# Side-chain swaps in a minibinder against an NlpC/P60 protein

Our target is an NlpC/P60 domain-containing protein from Alphaproteobacteria.

Target sequence: MTQLPSWVAGYVGIPFRDLGRDRAGCDCWGLVRLVIVEQAGVQLPSLATCYASEANPAGVREAVETERRSGAWRRVNVGEEGPFDVVEMSGAARVAGSGWVFGPLHVGVVVTSGWLLHVERGTAAVLARYWEDQAIRRRVLGFWRYRRLAADAA

Starting minibinder sequence: GLNIDLDSFKKSIKAEVKKPDGTTYVLSVPRQPDNPDLLRVNVVPKKKGLEAASKVYDTKEKDYKKEIDKLIKEAVKDDNYTVTVEEVVN

Backbone model:
Amino acid sequence: MTQLPSWVAGYVGIPFRDLGRDRAGCDCWGLVRLVIVEQAGVQLPSLATCYASEANPAGVREAVETERRSGAWRRVNVGEEGPFDVVEMSGAARVAGSGWVFGPLHVGVVVTSGWLLHVERGTAAVLARYWEDQAIRRRVLGFWRYRRLAADAA
Amino acid sequence: GLNIDLDSFKKSIKAEVKKPDGTTYVLSVPRQPDNPDLLRVNVVPKKKGLEAASKVYDTKEKDYKKEIDKLIKEAVKDDNYTVTVEEVVN
């Protein structure tokens, strides 16, 4: 049991919607962006034009890797992550008529250390305890902090 | 108590948990996307200063509903709660 920020309850249950960016529905980045924009007051790119669909895993991987390389984010050491840090997560997806795509296919947002808020296709926005939930723990690739978060939040 | 149908929904349930004193929580029960036998149960307070819980349950375990009831009681710190279903997603 952990005390969480009071705003968390307002995001739990938002349905998955491919390229969704609002409370009517979000995909994985859409939820992360919605939380950070609304609760931390920073602007983040929509990325809705950077990938055609979360059903296109190669496009999603490219968008995550490009954003990671952009210089807008710094890596945060395990145990130093905090609210609004992005959790980069692995995945594997089958592309019809092709094969498997592997890599950073998913993201979520830290609400407090040890707690992830995220949404995946086929479900709704949910909290997970990323060190105690083995299905989530094995997917964590790292934590990233938006560089403007500290400057804009001051 | 936990008086909701956990067996028939395909994607998720969202409900309100209410204590006798009127304190309310979001109860969210999505199925895990890659394994629908697993339920990711969230009990999340609507106000500041209260504790949240998140745990995964395997519906193949015969006592999983009793274990979810136990989680809710521990999270709200009250054996007497009511649940009102708000949304079922199939």

Every structure and outcome here is predicted by computation, and none has been measured.

## Q32M

We begin in a binder loop, where Q32 only grazes the target's A135, and swap in methionine. The change is predicted to be harmful. M32 makes no lasting contact with the target, although the binder's V26 now meets target V12. These contacts don't explain the setback, and we keep the starting design.

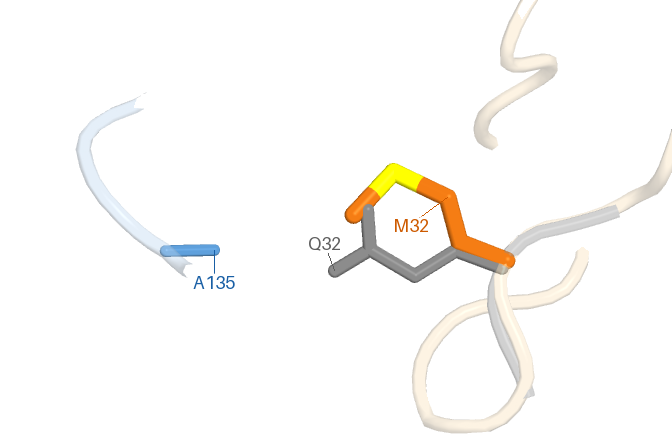
Q32M near target A135, with the old side chain in gray, the new one in orange and the target in blue. These views use one predicted model apiece and draw its polar contacts as dashes; the discussion ignores those that don't recur across predictions.

## A52I

Binder A52, also in a loop, rests against target L4 and W115 and shares a backbone-to-backbone hydrogen bond with target T2. With isoleucine here, the variant is expected to be a far weaker binder. It can't be placed reliably on the target, perhaps because a branched side chain crowds a space that suits alanine's methyl group.

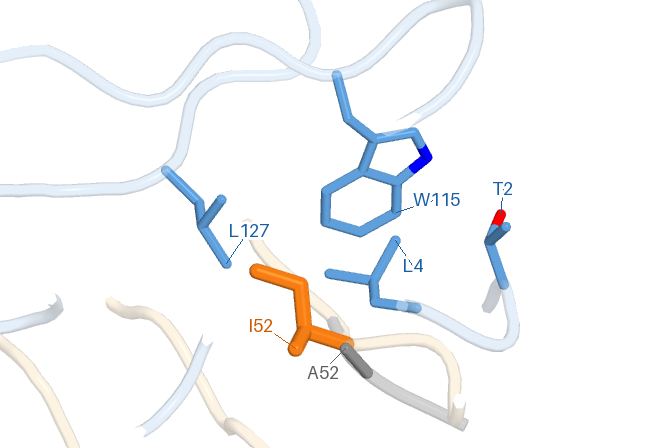
A52I laid onto the earlier design's pose, with target T2, L4, W115 and L127.

## N42R

Now to the binder's third strand, where N42 lies against target L127 and hydrogen-bonds to its backbone. Swapping in arginine is predicted to be strongly deleterious. No dependable binding arrangement emerges. Arginine can donate hydrogen bonds too, but it is probably too long to do so where asparagine's short amide sits.

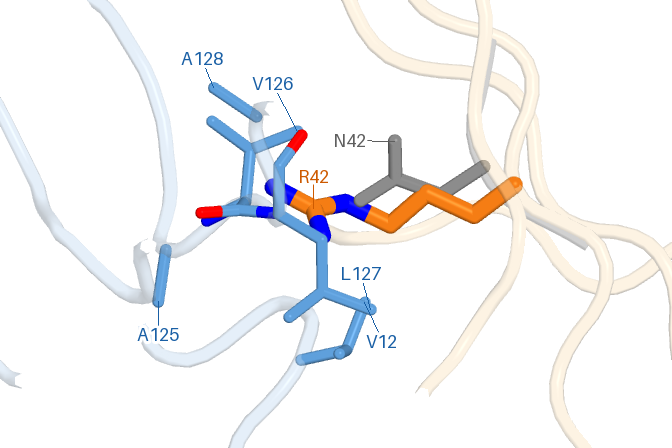
N42R superimposed on the earlier design's pose, among target V12 and A125 through A128.

## R40F

On the same strand, binder R40 leans on target V126 and forms a salt bridge with target D133. What happens with phenylalanine? The swap is expected to reduce affinity sharply, and the binder's position becomes uncertain. A neutral ring cannot form a salt bridge, so losing that charge pair is a likely cause.

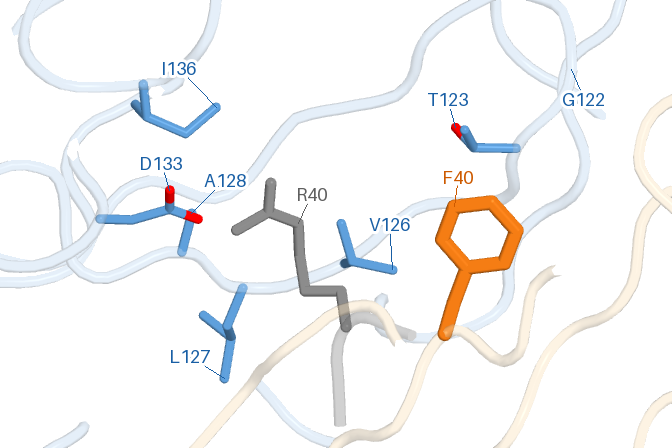
R40F with nearby target residues, including V126, A128, D133 and I136.

## K48D

Next comes a charge reversal, from lysine to aspartate, at binder K48, a loop residue that just brushes target S6. This swap is predicted to be beneficial.

D48 hydrogen-bonds to both the backbone and the side chain of S6, while binder S54 loses touch with target R129. S6 sits at the start of a helix, where exposed backbone NH groups often welcome a short carboxylate, and that plausibly explains the gain. We carry K48D forward in the running best.

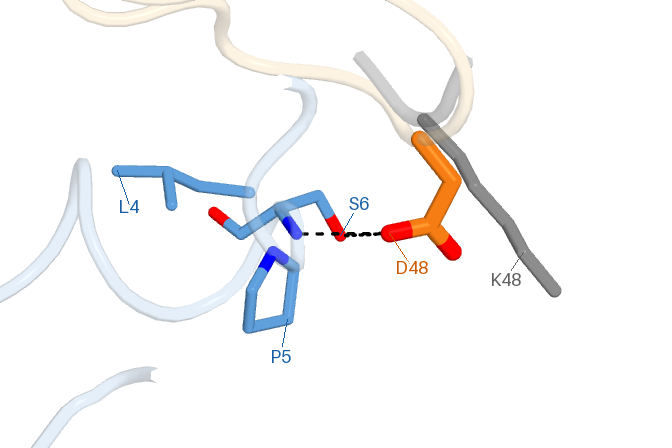
K48D beside target L4, P5 and S6.

## E51D

In the same binder loop, E51 lies against the target's M1 and T2. Aspartate keeps the charge and removes one methylene. The variant is expected to be a much weaker binder than the running best, and it yields no trustworthy complex. Charge alone apparently isn't enough here, and glutamate's reach may be what counts.

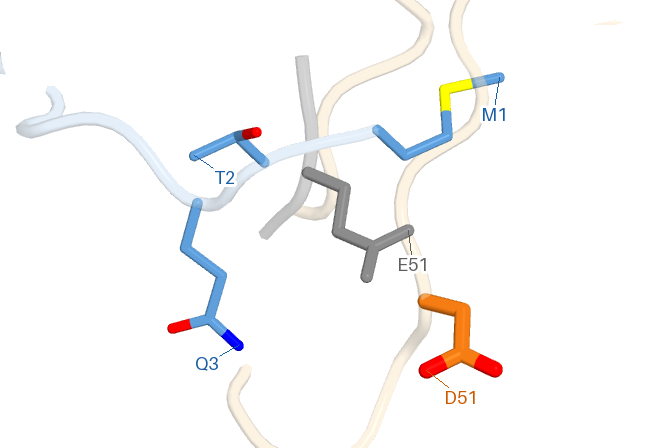
E51D laid onto the earlier design's pose, alongside target M1, T2 and Q3.

## A52M

We return to binder A52, with its backbone bond to target T2 and its contacts with target L4 and W115, and try flexible, unbranched methionine. This is predicted to be very harmful.

M52 still touches L4 and W115 and also reaches target L127, but the bond to T2 is gone. Binder N42 gains contact with target V12, and binder S54 stops resting on L127. Taken with isoleucine, this suggests that extra bulk keeps the loop from seating closely.

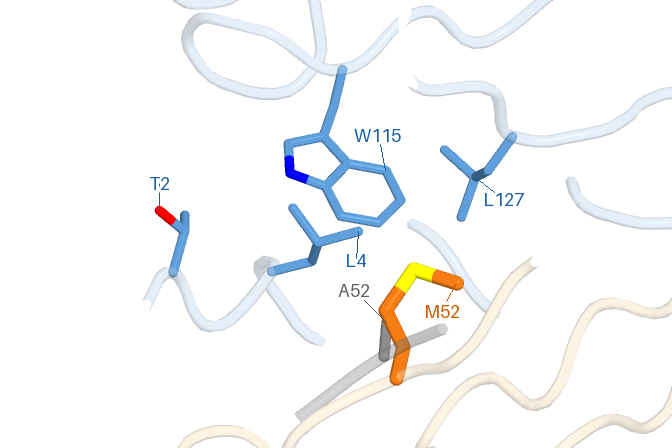
A52M among target T2, L4, W115 and L127.

## P45Q

P45, in the binder's third strand, makes only glancing contact with target S6 and A9. Swapping it for glutamine is expected to reduce affinity greatly.

Q45 merely skims A9, and its neighbors shift. Binder V44 loses target V8 and L127, and binder D48 loses its bond to the S6 backbone. Meanwhile, binder G49 gains a backbone bond with target L4, and binder L50 settles against target Q3. Proline's rigidity may be what holds this stretch in position.

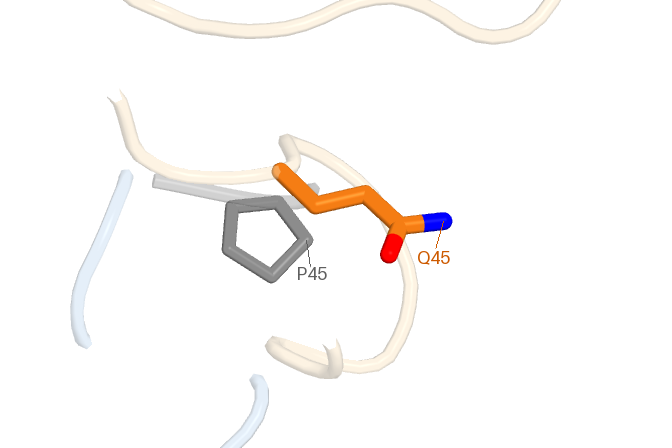
P45Q in the binder, with no target residue close enough to be drawn.

## S54T

On the binder's fourth strand, S54 touches target W115 and L127 and hydrogen-bonds to the L127 backbone. Threonine keeps the hydroxyl and adds a methyl. The swap is predicted to be neutral.

T54 retains the hydrogen bond and the W115 contact, and rests against target R129 in place of L127. Binder N42 picks up target V12, while binder V44 lets go of L127. The shared hydroxyl probably does the same job in both, and the running best keeps serine.

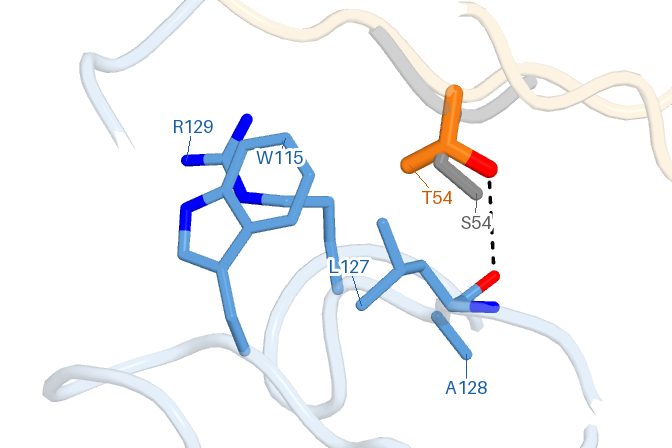
S54T with target W115, L127, A128 and R129.

## S54R

Stay with binder S54, tucked against target W115 and L127 and bonded to the latter's backbone, and consider arginine. This swap is predicted to be severely deleterious, leaving no reliable placement to inspect. Since serine and threonine fare alike, the site may want a compact hydrogen-bonding group. A positive charge near target R129 could also be unwelcome.

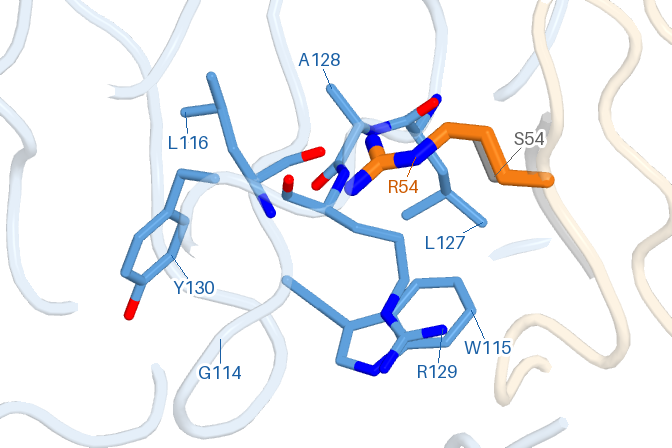
S54R superimposed on the earlier design's pose, with target residues including W115, L127 and R129.

## N42Y

Back at binder N42, which contacts target L127 and bonds to its backbone, we swap in tyrosine. The variant is expected to be a far weaker binder, and how it would sit on the target is unclear. Like arginine, tyrosine carries its polar group far from the main chain, probably too far to replace the amide.

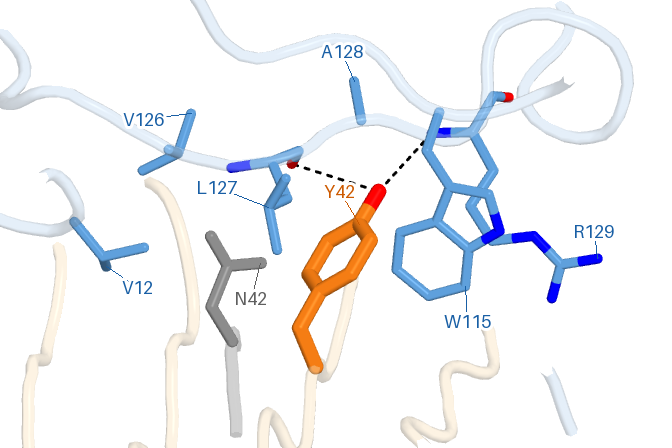
N42Y surrounded by target V12, W115 and V126 through R129.

## N42V

What about valine, which is close to asparagine in size, in place of binder N42 and its hydrogen bond to target L127? That is predicted to be very harmful.

V42 sits against target V126 and L127, but its side chain cannot hydrogen-bond. Together, arginine, tyrosine and valine suggest that this position needs both a compact shape and a well-placed polar group.

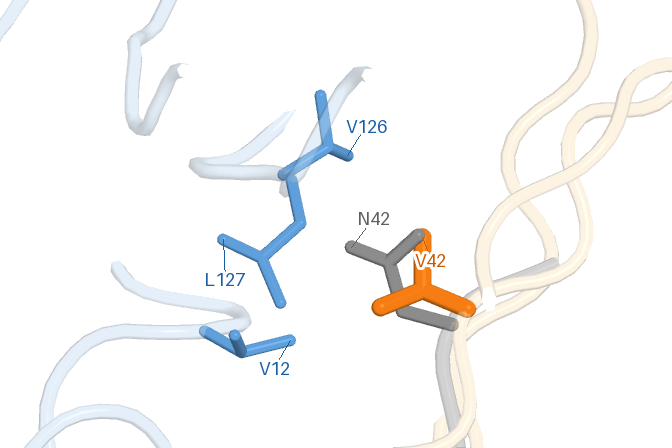
N42V next to target V12, V126 and L127.

## L50V

Binder L50 sits in a loop and lightly brushes target T2, Q3 and L4. Trimming it to valine is expected to reduce affinity. V50 brushes the same residues, and binder D48 adds a packing contact with target S6, so the contacts offer no clear explanation.

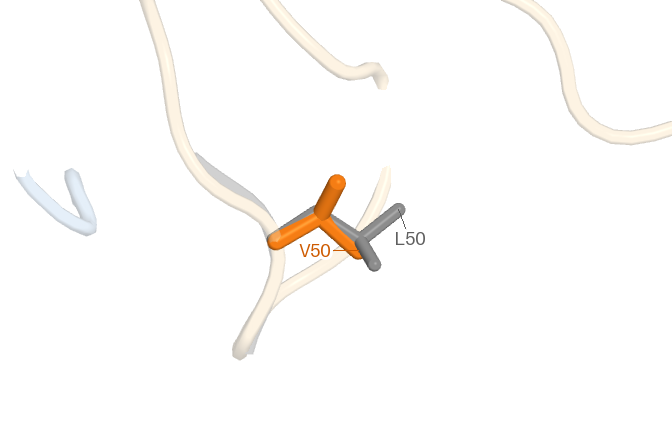
L50V in the binder, with no target residue near enough to show.

## L50S

Now binder L50, with those faint contacts to target T2, Q3 and L4, becomes a small, polar serine. The swap is predicted to be deleterious. Again the faint contacts persist, and binder D48 nestles against target S6. Since both smaller residues fall short, leucine may help support the loop's own shape.

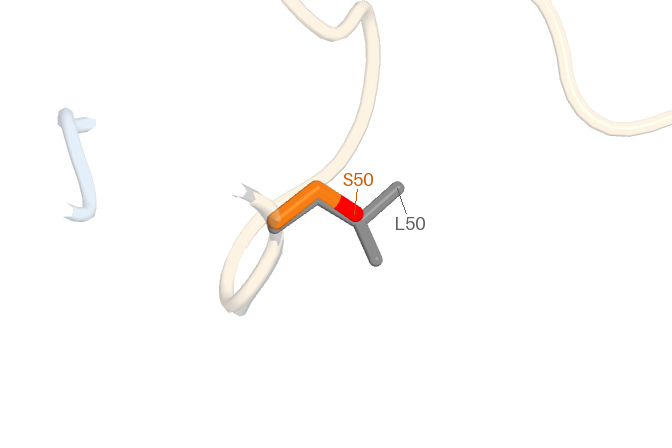
L50S in the binder, with no target residue within drawing range.

## S28F

On the binder's second strand, S28 scarcely reaches target V12 and G13. We swap in phenylalanine, and the change is expected to enhance affinity.

F28 lies across target V12, G13, A124 and V126. Elsewhere, binder V44 and S54 stop packing against target L127, and binder A75 leaves target M1. The ring seems to outweigh those losses by covering a largely nonpolar patch that serine is too small to span. S28F joins the running best.

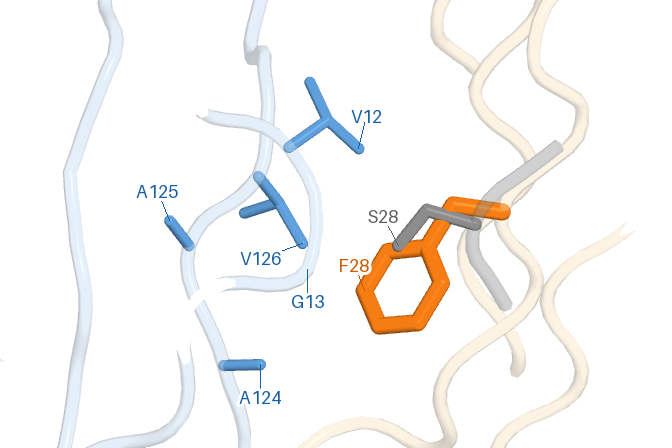
S28F with target V12, G13, A124, A125 and V126.

## K48D+S28F

The best design overall carries K48D+S28F. It is expected to be a much stronger binder than the start, and its interface is predicted with confidence.

Final sequence: GLNIDLDSFKKSIKAEVKKPDGTTYVLFVPRQPDNPDLLRVNVVPKKDGLEAASKVYDTKEKDYKKEIDKLIKEAVKDDNYTVTVEEVVN

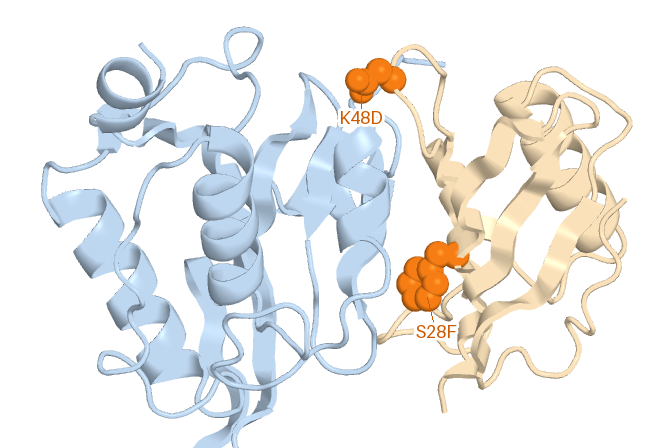
The whole final complex, with the target in pale blue, the binder in pale orange and the side chains that differ from the start as orange spheres.

## What this target wants from a binder

The predictions favor a binder that grips both the target's N-terminal stretch and its strand around V126 and L127. Along that strand, they favor short polar side chains that bond to the L127 backbone: asparagine at binder position 42, and serine or threonine at 54. They also favor arginine at binder position 40, paired with target D133, and phenylalanine at binder position 28, bridging the two target regions.

At the target's N-terminal end, they favor aspartate at binder position 48 to engage target S6, glutamate at 51 against target M1 and T2, and a small alanine at 52 beside target L4 and W115. Binder P45 and L50 look worth keeping, possibly for shape, and in the final design L50 shares a backbone hydrogen bond with target L4. Binder K14, V26, P30, P33, V44 and G49 also make contacts, though no swap tests them.

The predictions argue against bulk at binder positions 42 and 52, a long charged side chain at 54, shorter side chains at 50 and 51, and trading the polar bonds at 40 and 42 for nonpolar surface.